Engineer: The site on this cyanobacterial TrkA C-terminal domain-containing protein is a spread of largely nonpolar strand residues, bordered by loops and scattered charges. How does a helical minibinder cover such a surface without stranding polar groups away from water?

The target sequence is: MLENHKLVDPSLVSVLILPNSSYCGISLNDIKIPEKCTLMGLLREGQIIPVKDNPTIYPEDYILAIAIHPMMVPALKVTLKKTRPCYYSLNDCLLEA

The starting binder is: QSEEELLKKLEKMFRKNPKIAKLLFEAMFPEFFEKFKEKKEITKKDYSRFLRTIIKVYKKIMKIIKKQ

Predicted structure:
């Protein structure tokens, strides 16, 4: 709708990264998120690693992001919660038996 | 509730967790500023809403840290 006519409350989205996350092993600045959303950083062991440090994402990290409009929250959550198939080894792709 | 209460909570936030507070402002201020440029006017209510939102996000982050 015309959300630009009203100021909406930006919302924090936090997603715990599990080992099967599509983002495990990827640098934070390389992930793609919907427009009107911005990355804040990673929360790791009680510390925030800012997006400018471009940390590699590991399991047990929380990705912290801000959805400027509440209607973007579902899309942002779906994006950050993407998971991989059970196997994703490059060798498996080349040597699949 | 009041602007003074909001500012005191914000000051406490910056004293207790300055790294988190700085990161929150860096993440949220440009998006709010873009909205204000579209309107060409920033009211006290707009600032209060922004400050309340920052404090709300800060509290959610502290809950996550508490869970570890």
């Amino acid at each position: 709708m015309l959300e630009n006519h009203k100021l909406v409350d930006p919302s924090l989205v936090s997603v715990l990264i599990l080992p099967n996350s599509s983002y495990c092993g990827i640098s934070l600045n390389d992930i793609k998120i919907p427009e009107k959303c911005t990355l804040m950083g990673l929360l790791r062991e009680g510390q925030i690693i800012p997006v400018k440090d471009n940390p590699t994402i590991y399991p047990e990290d929380y990705i912290l992001a801000i959805a400027i409009h509440p209607m973007m929250v579902p899309a942002l959550k779906v994006t950050l919660k993407k998971t991989r198939p059970c196997y994703y080894s490059l060798n498996d792709c080349l040597l699949e038996a | 509730q009041s602007e003074e209460e909001l500012l005191k909570k914000l000051e406490k936030m910056f004293r207790k967790n300055p790294k988190i507070a700085k990161l929150l402002f860096e993440a949220m201020f440009p998006e709010f500023f873009e909205k204000f440029k579209e309107k060409k006017e920033i009211t006290k209510k707009d600032y209060s809403r922004f400050l309340r939102t920052i404090i709300k996000v800060y509290k959610k982050i502290m809950k996550i840290i508490k869970k570890q």

Analyst: The binder lays its second and third helices across the site. All structures and binding effects discussed here are computed, and none is measured.

Engineer: The first trial changes the binder by L24Y+K56D+I61G. What happens?

Analyst: Predicted affinity falls. Originally L24 touches target M40, I61 touches target L12 and M40, and K56 forms a salt bridge with target D9. The variant cannot be placed reliably, so crowding, charge repulsion and a helix loosened by glycine are only possible causes. The start remains the running best.

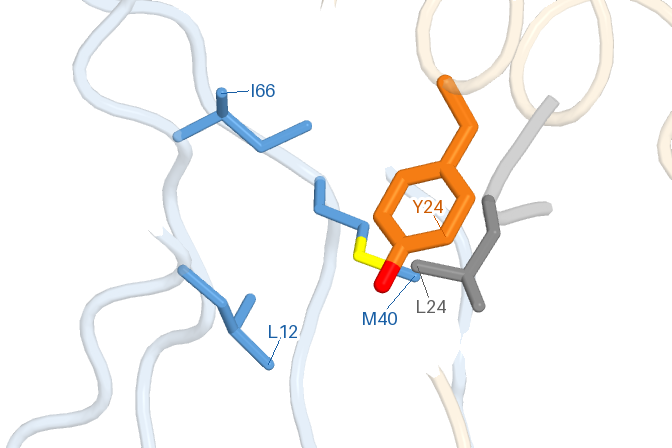
L24Y is shown near target L12, M40 and I66, with the old side chain gray, the new one orange and target residues blue. These views use one predicted model apiece and draw its polar contacts as dashes; some don't hold up in repeat predictions, and the text doesn't count them.

Engineer: What about A27T, in the second helix?

Analyst: It is predicted to bind far more tightly and becomes the running best. Both alanine and threonine rest against target M40, but the larger threonine may fill the space better. Binder K19 also gains contact with target I48, while the K56 salt bridge and the contact of T53 with target P10 disappear.

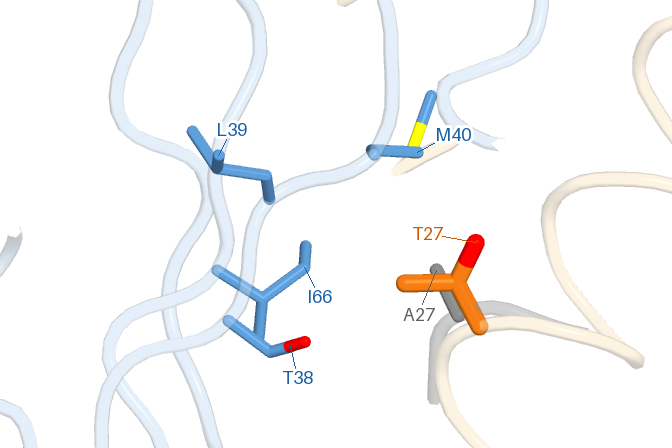
A27T is shown with target T38, M40 and I66.

Engineer: With T27 carried forward, how does E26R+K60Q+I64T fare?

Analyst: It scores far below the running best. Position 26 only grazes target K52 either way. Q60 stays against target L12 and adds a hydrogen bond to its backbone, while T64 keeps target L43 and Y62 and bonds to S14. Those bonds may not repay the loss of nonpolar bulk, though no single change can be blamed.

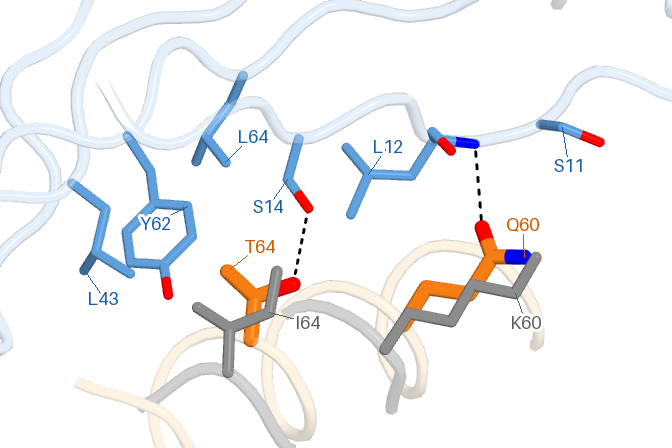
I64T and K60Q are shown with target L12, S14, L43 and Y62.

Engineer: And I20A?

Analyst: Predicted binding is sharply reduced. I20 leans on target I48, whereas alanine hardly reaches it or target M40, and neighboring K19 loses its nonpolar contact with I48. This patch probably needs more hydrocarbon than a methyl group supplies.

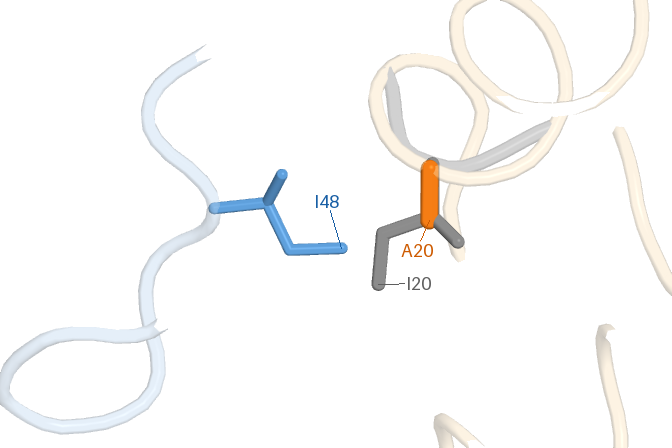
I20A is shown beside target I48.

Engineer: What does I65L do in the third helix?

Analyst: The predicted effect is strongly negative. Leucine retains the contact with target L43 and adds target G46, but binder K19 and L23 lose their hold on target I48. The different branching may shift how the second helix sits, even though size is conserved.

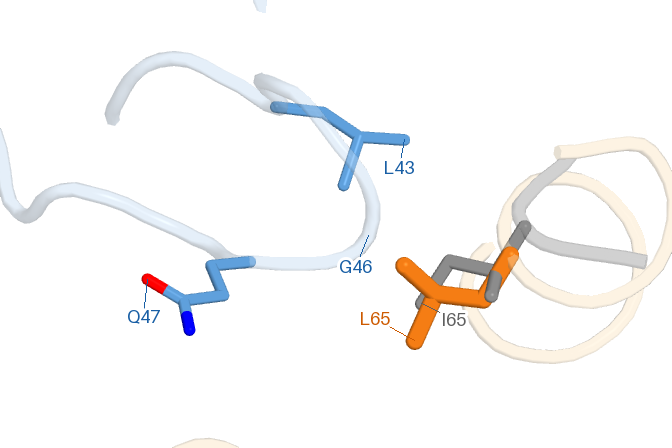
I65L is shown with target L43, G46 and Q47.

Engineer: How about R49N+K60L+I61D?

Analyst: Predicted affinity falls steeply. In the running best, R49 meets target L7 and D9, K60 meets target L12, and I61 meets target M40 and L64. None of the replacements keeps a stable contact, and the binder sits differently. Aspartate facing a nonpolar patch is a plausible cause, but this trial does not isolate it.

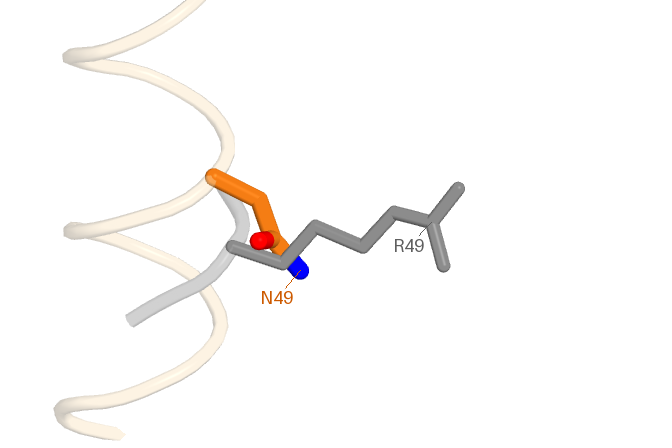
R49N is shown with the old binder laid onto the new pose.

Engineer: What comes of I64Y?

Analyst: This variant is predicted to bind much more weakly. Isoleucine lies against target L43 and Y62, while tyrosine moves over to target L12 and S14. Binder K19 also loses contacts with target I48 and P50. The ring apparently fits poorly where isoleucine sits, and contacts gained elsewhere do not compensate.

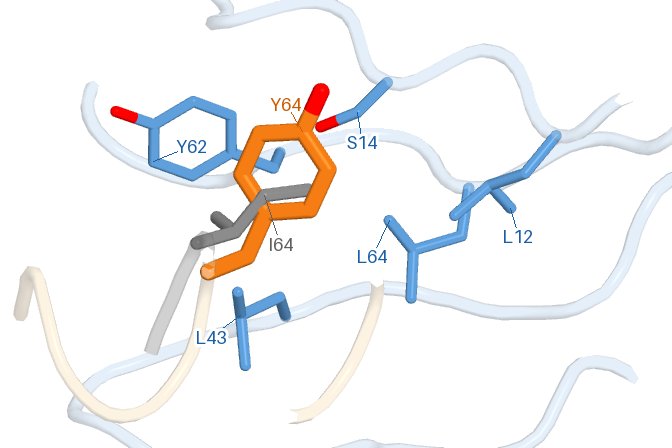
I64Y is shown among target L12, S14, L43 and Y62.

Engineer: And I61V?

Analyst: It scores below the running best. Valine touches target L12 in place of target M40 and L64, and binder K19 loses its contacts with target I48 and P50. Being a carbon shorter, valine may lack the reach this position needs.

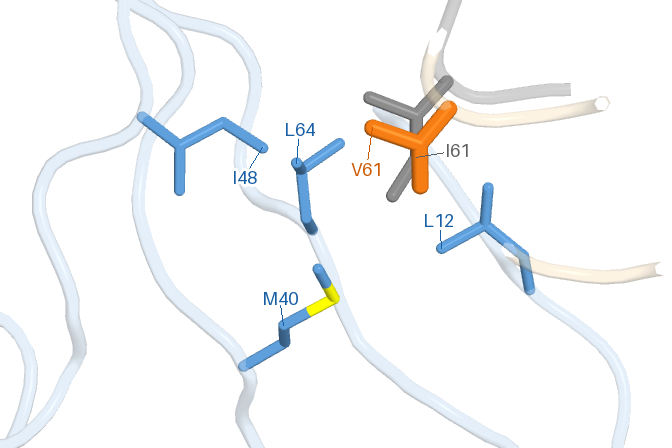
I61V is shown with target L12, M40 and L64.

Engineer: Back at position 64, what does I64K give?

Analyst: Predicted binding is greatly reduced. Lysine still touches target L43 and Y62 and adds a hydrogen bond to target S14, as threonine does. Taken with tyrosine, this suggests that a compact, wholly nonpolar side chain matters more here than reaching the serine.

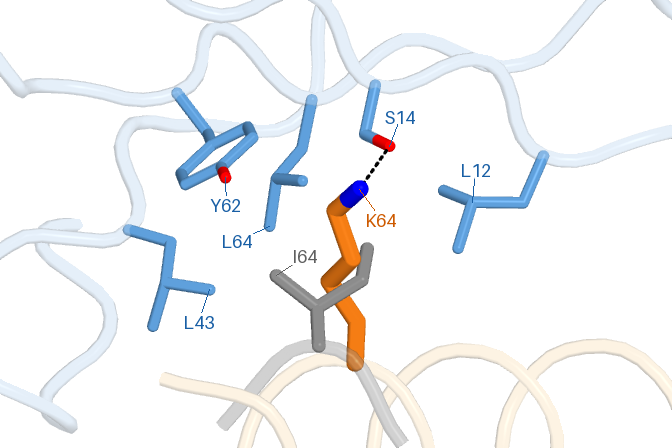
I64K is shown with target S14, L43 and Y62.

Engineer: What is the effect of T53Y?

Analyst: Predicted affinity falls a long way. Threonine only skims target D9 and P10, and tyrosine presses against both, but binder M28 loses target I66. The bulky ring may prop the binder away from the strands, so more local contact need not mean a better overall fit.

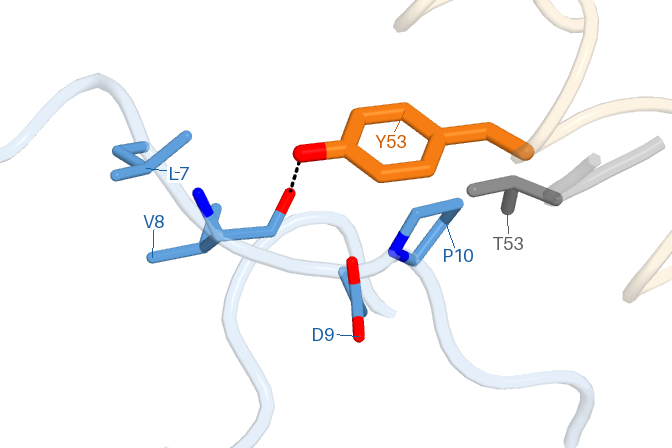
T53Y is shown beside target V8, D9 and P10.

Engineer: How does E31I do, in the second helix?

Analyst: Predicted affinity rises, and I31 joins T27 in the running best. Glutamate touches target I68, whereas isoleucine touches both I66 and I68 there. Binder F32 also gains target P10, and K35 gains target V8. Hydrocarbon probably suits these neighbors better than a carboxylate, which is costly to take out of water.

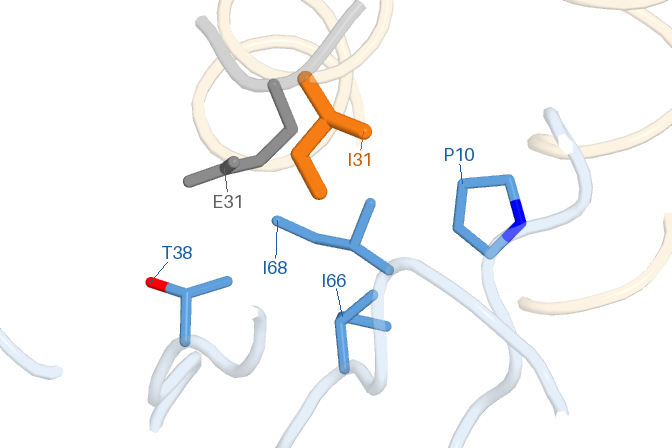
E31I is shown with target P10, I66 and I68.

Engineer: And Q68T, at the binder's tail?

Analyst: Predicted binding is essentially unchanged, so the change is not kept. Threonine preserves the contact with target Y62 but loses glutamine's hydrogen bond to the backbone of target G46. That bond seems to contribute little, perhaps because water can replace it.

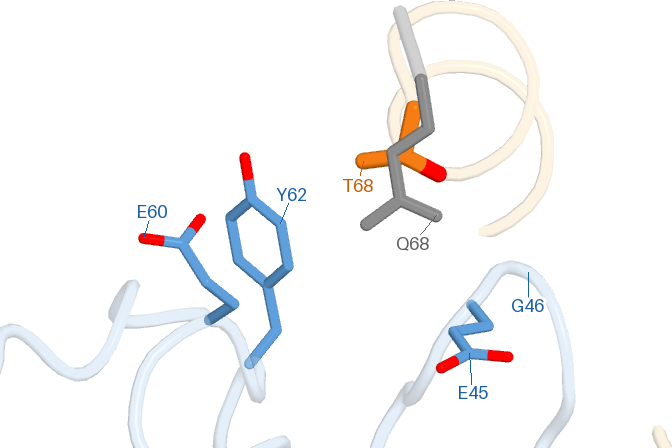
Q68T is shown near target G46 and Y62.

Engineer: What happens with L24V+K35Q+K56R?

Analyst: Predicted binding is improved, and all three enter the running best. K35 simply touches target V8, while Q35 lies against target L7 and V8 and hydrogen bonds to the backbone of target K6 and V8. V24 gives up target M40, and R56, like the lysine, only brushes the target loop around D9. An amide pairs well with exposed backbone, but the credit belongs to the set.

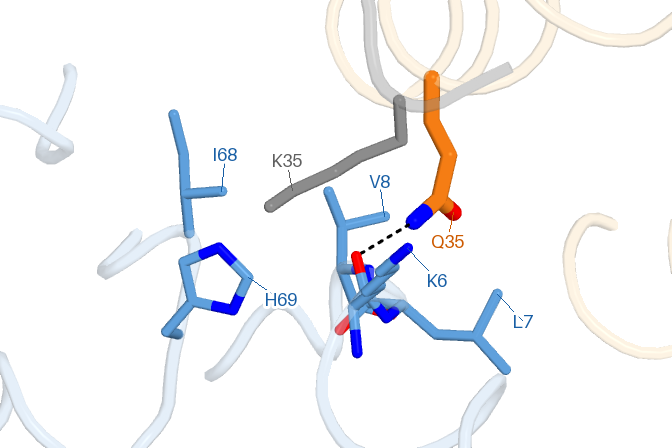
K35Q is shown with target K6, L7 and V8.

Engineer: On that background, what about V57F?

Analyst: It scores about level with the running best and is not adopted. Phenylalanine keeps valine's partners, target L12 and I66, and adds target P10 and S11. Meanwhile binder I31 and F32 lose target V8, so gains and losses may cancel.

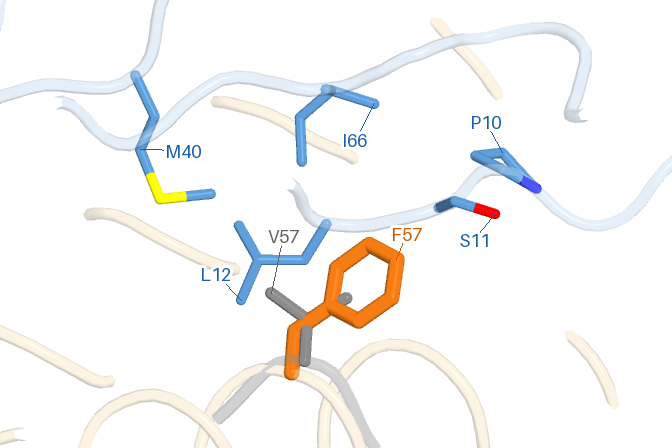
V57F is shown with target P10, S11, L12 and I66.

Engineer: And M28R+E41S+K60E?

Analyst: The predicted effect is large and negative. M28 spans target P10 and I66, but arginine keeps only P10, and binder F32 loses target V8 and P10. Loop position 41 has no lasting contact either way, and E60 stays on target L12. A charge placed at a nonpolar spot makes M28R a suspect.

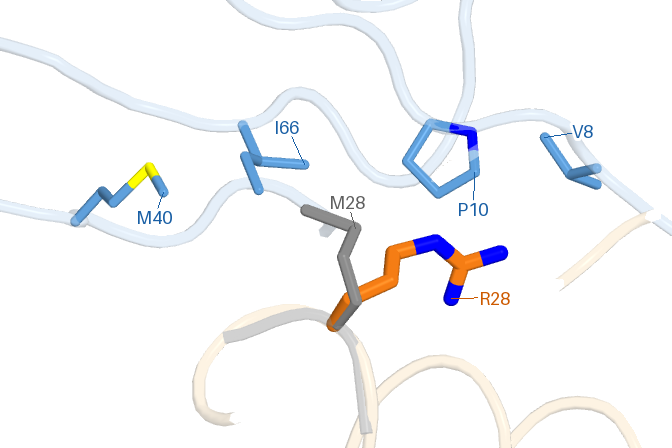
M28R is shown with target V8, P10, M40 and I66.

Engineer: What does K60E do alone?

Analyst: Predicted affinity hardly moves, and K60 stays. Either side chain rests on target L12, presumably through its carbon stem, and binder R49 gains a salt bridge with target D9. This points further toward M28R in the previous trial, though it is never separated from E41S.

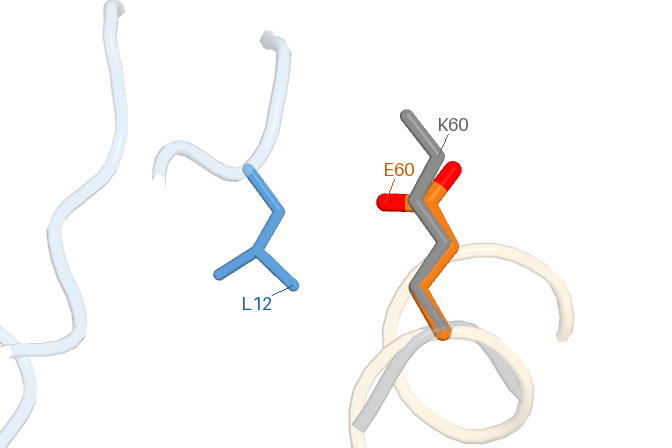
K60E is shown beside target L12.

Engineer: How does L23V compare?

Analyst: The predicted effect is roughly neutral, so leucine remains. Valine reaches the same target residues, M40, I48 and P50, which suggests that either aliphatic side chain can cover this patch.

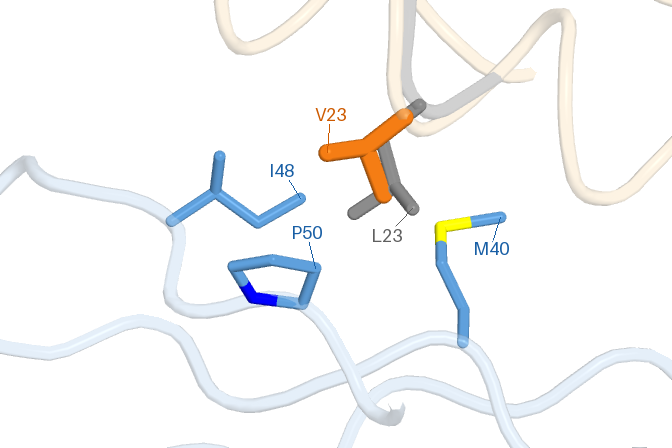
L23V is shown with target M40, I48 and P50.

Engineer: What about K40G, in the loop between the contacting helices?

Analyst: Predicted binding is about the same, and the running best stands. Neither lysine nor glycine engages the target steadily, which probably explains the tolerance, although binder F36 and D46 pick up target L7.

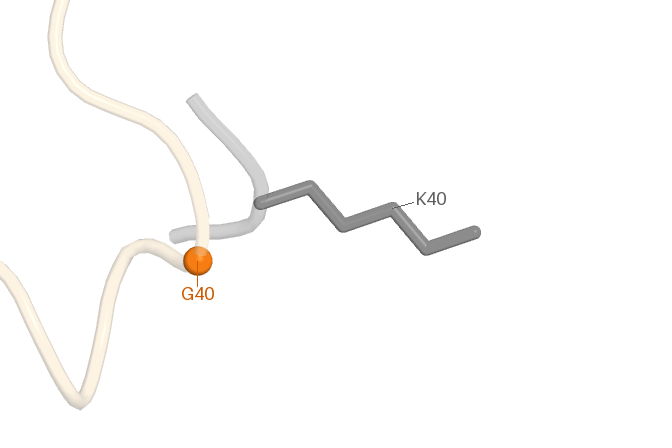
K40G is shown with the old binder laid onto the new pose.

Engineer: And K45E, in the binder's third helix?

Analyst: It scores level with the running best and is not kept. Neither side chain holds a target contact. Binder I31 and F32 lose target V8, and Q35 loses its bond to target K6, but those losses recur in several neutral trials, so these contacts appear easily exchanged.

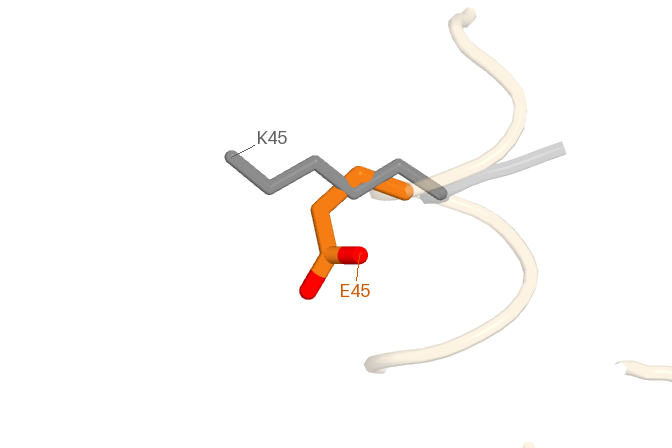
K45E is shown with no target residue close enough to draw.

Engineer: Which design is best overall?

Analyst: It carries L24V+T27 together with the later changes, or in full L24V+A27T+E31I+K35Q+K56R, and is predicted to bind far more tightly than the start, with a confidently modelled interface.

Its sequence is: QSEEELLKKLEKMFRKNPKIAKLVFETMFPIFFEQFKEKKEITKKDYSRFLRTIIRVYKKIMKIIKKQ

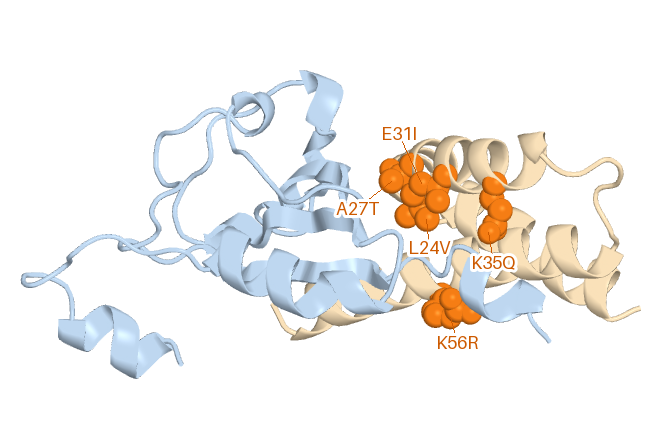
The final complex is shown with the target pale blue, the binder pale orange and side chains that differ from the start as orange spheres.

Engineer: What does this target want from a binder?

Analyst: The predictions favor closely fitted, mostly nonpolar side chains. On the second helix, that means I20 against target I48, leucine or valine at 23, threonine over alanine at 27 against target M40, and M28 and I31 over target P10, I66 and I68. Q35 offers an amide to the target backbone, though its support comes from a combined change. On the third helix, they favor isoleucine at 61, 64 and 65, covering target L64, Y62 and L43.

They disfavor shrinking 20 or 61, leucine at 65, tyrosine at 53 or 64, and lysine at 64. Charge at 28 or 61 is probably also best avoided. Positions 40, 45, 57, 60 and 68 tolerate the single changes tried, and an extra hydrogen bond is not expected to rescue a poor nonpolar fit.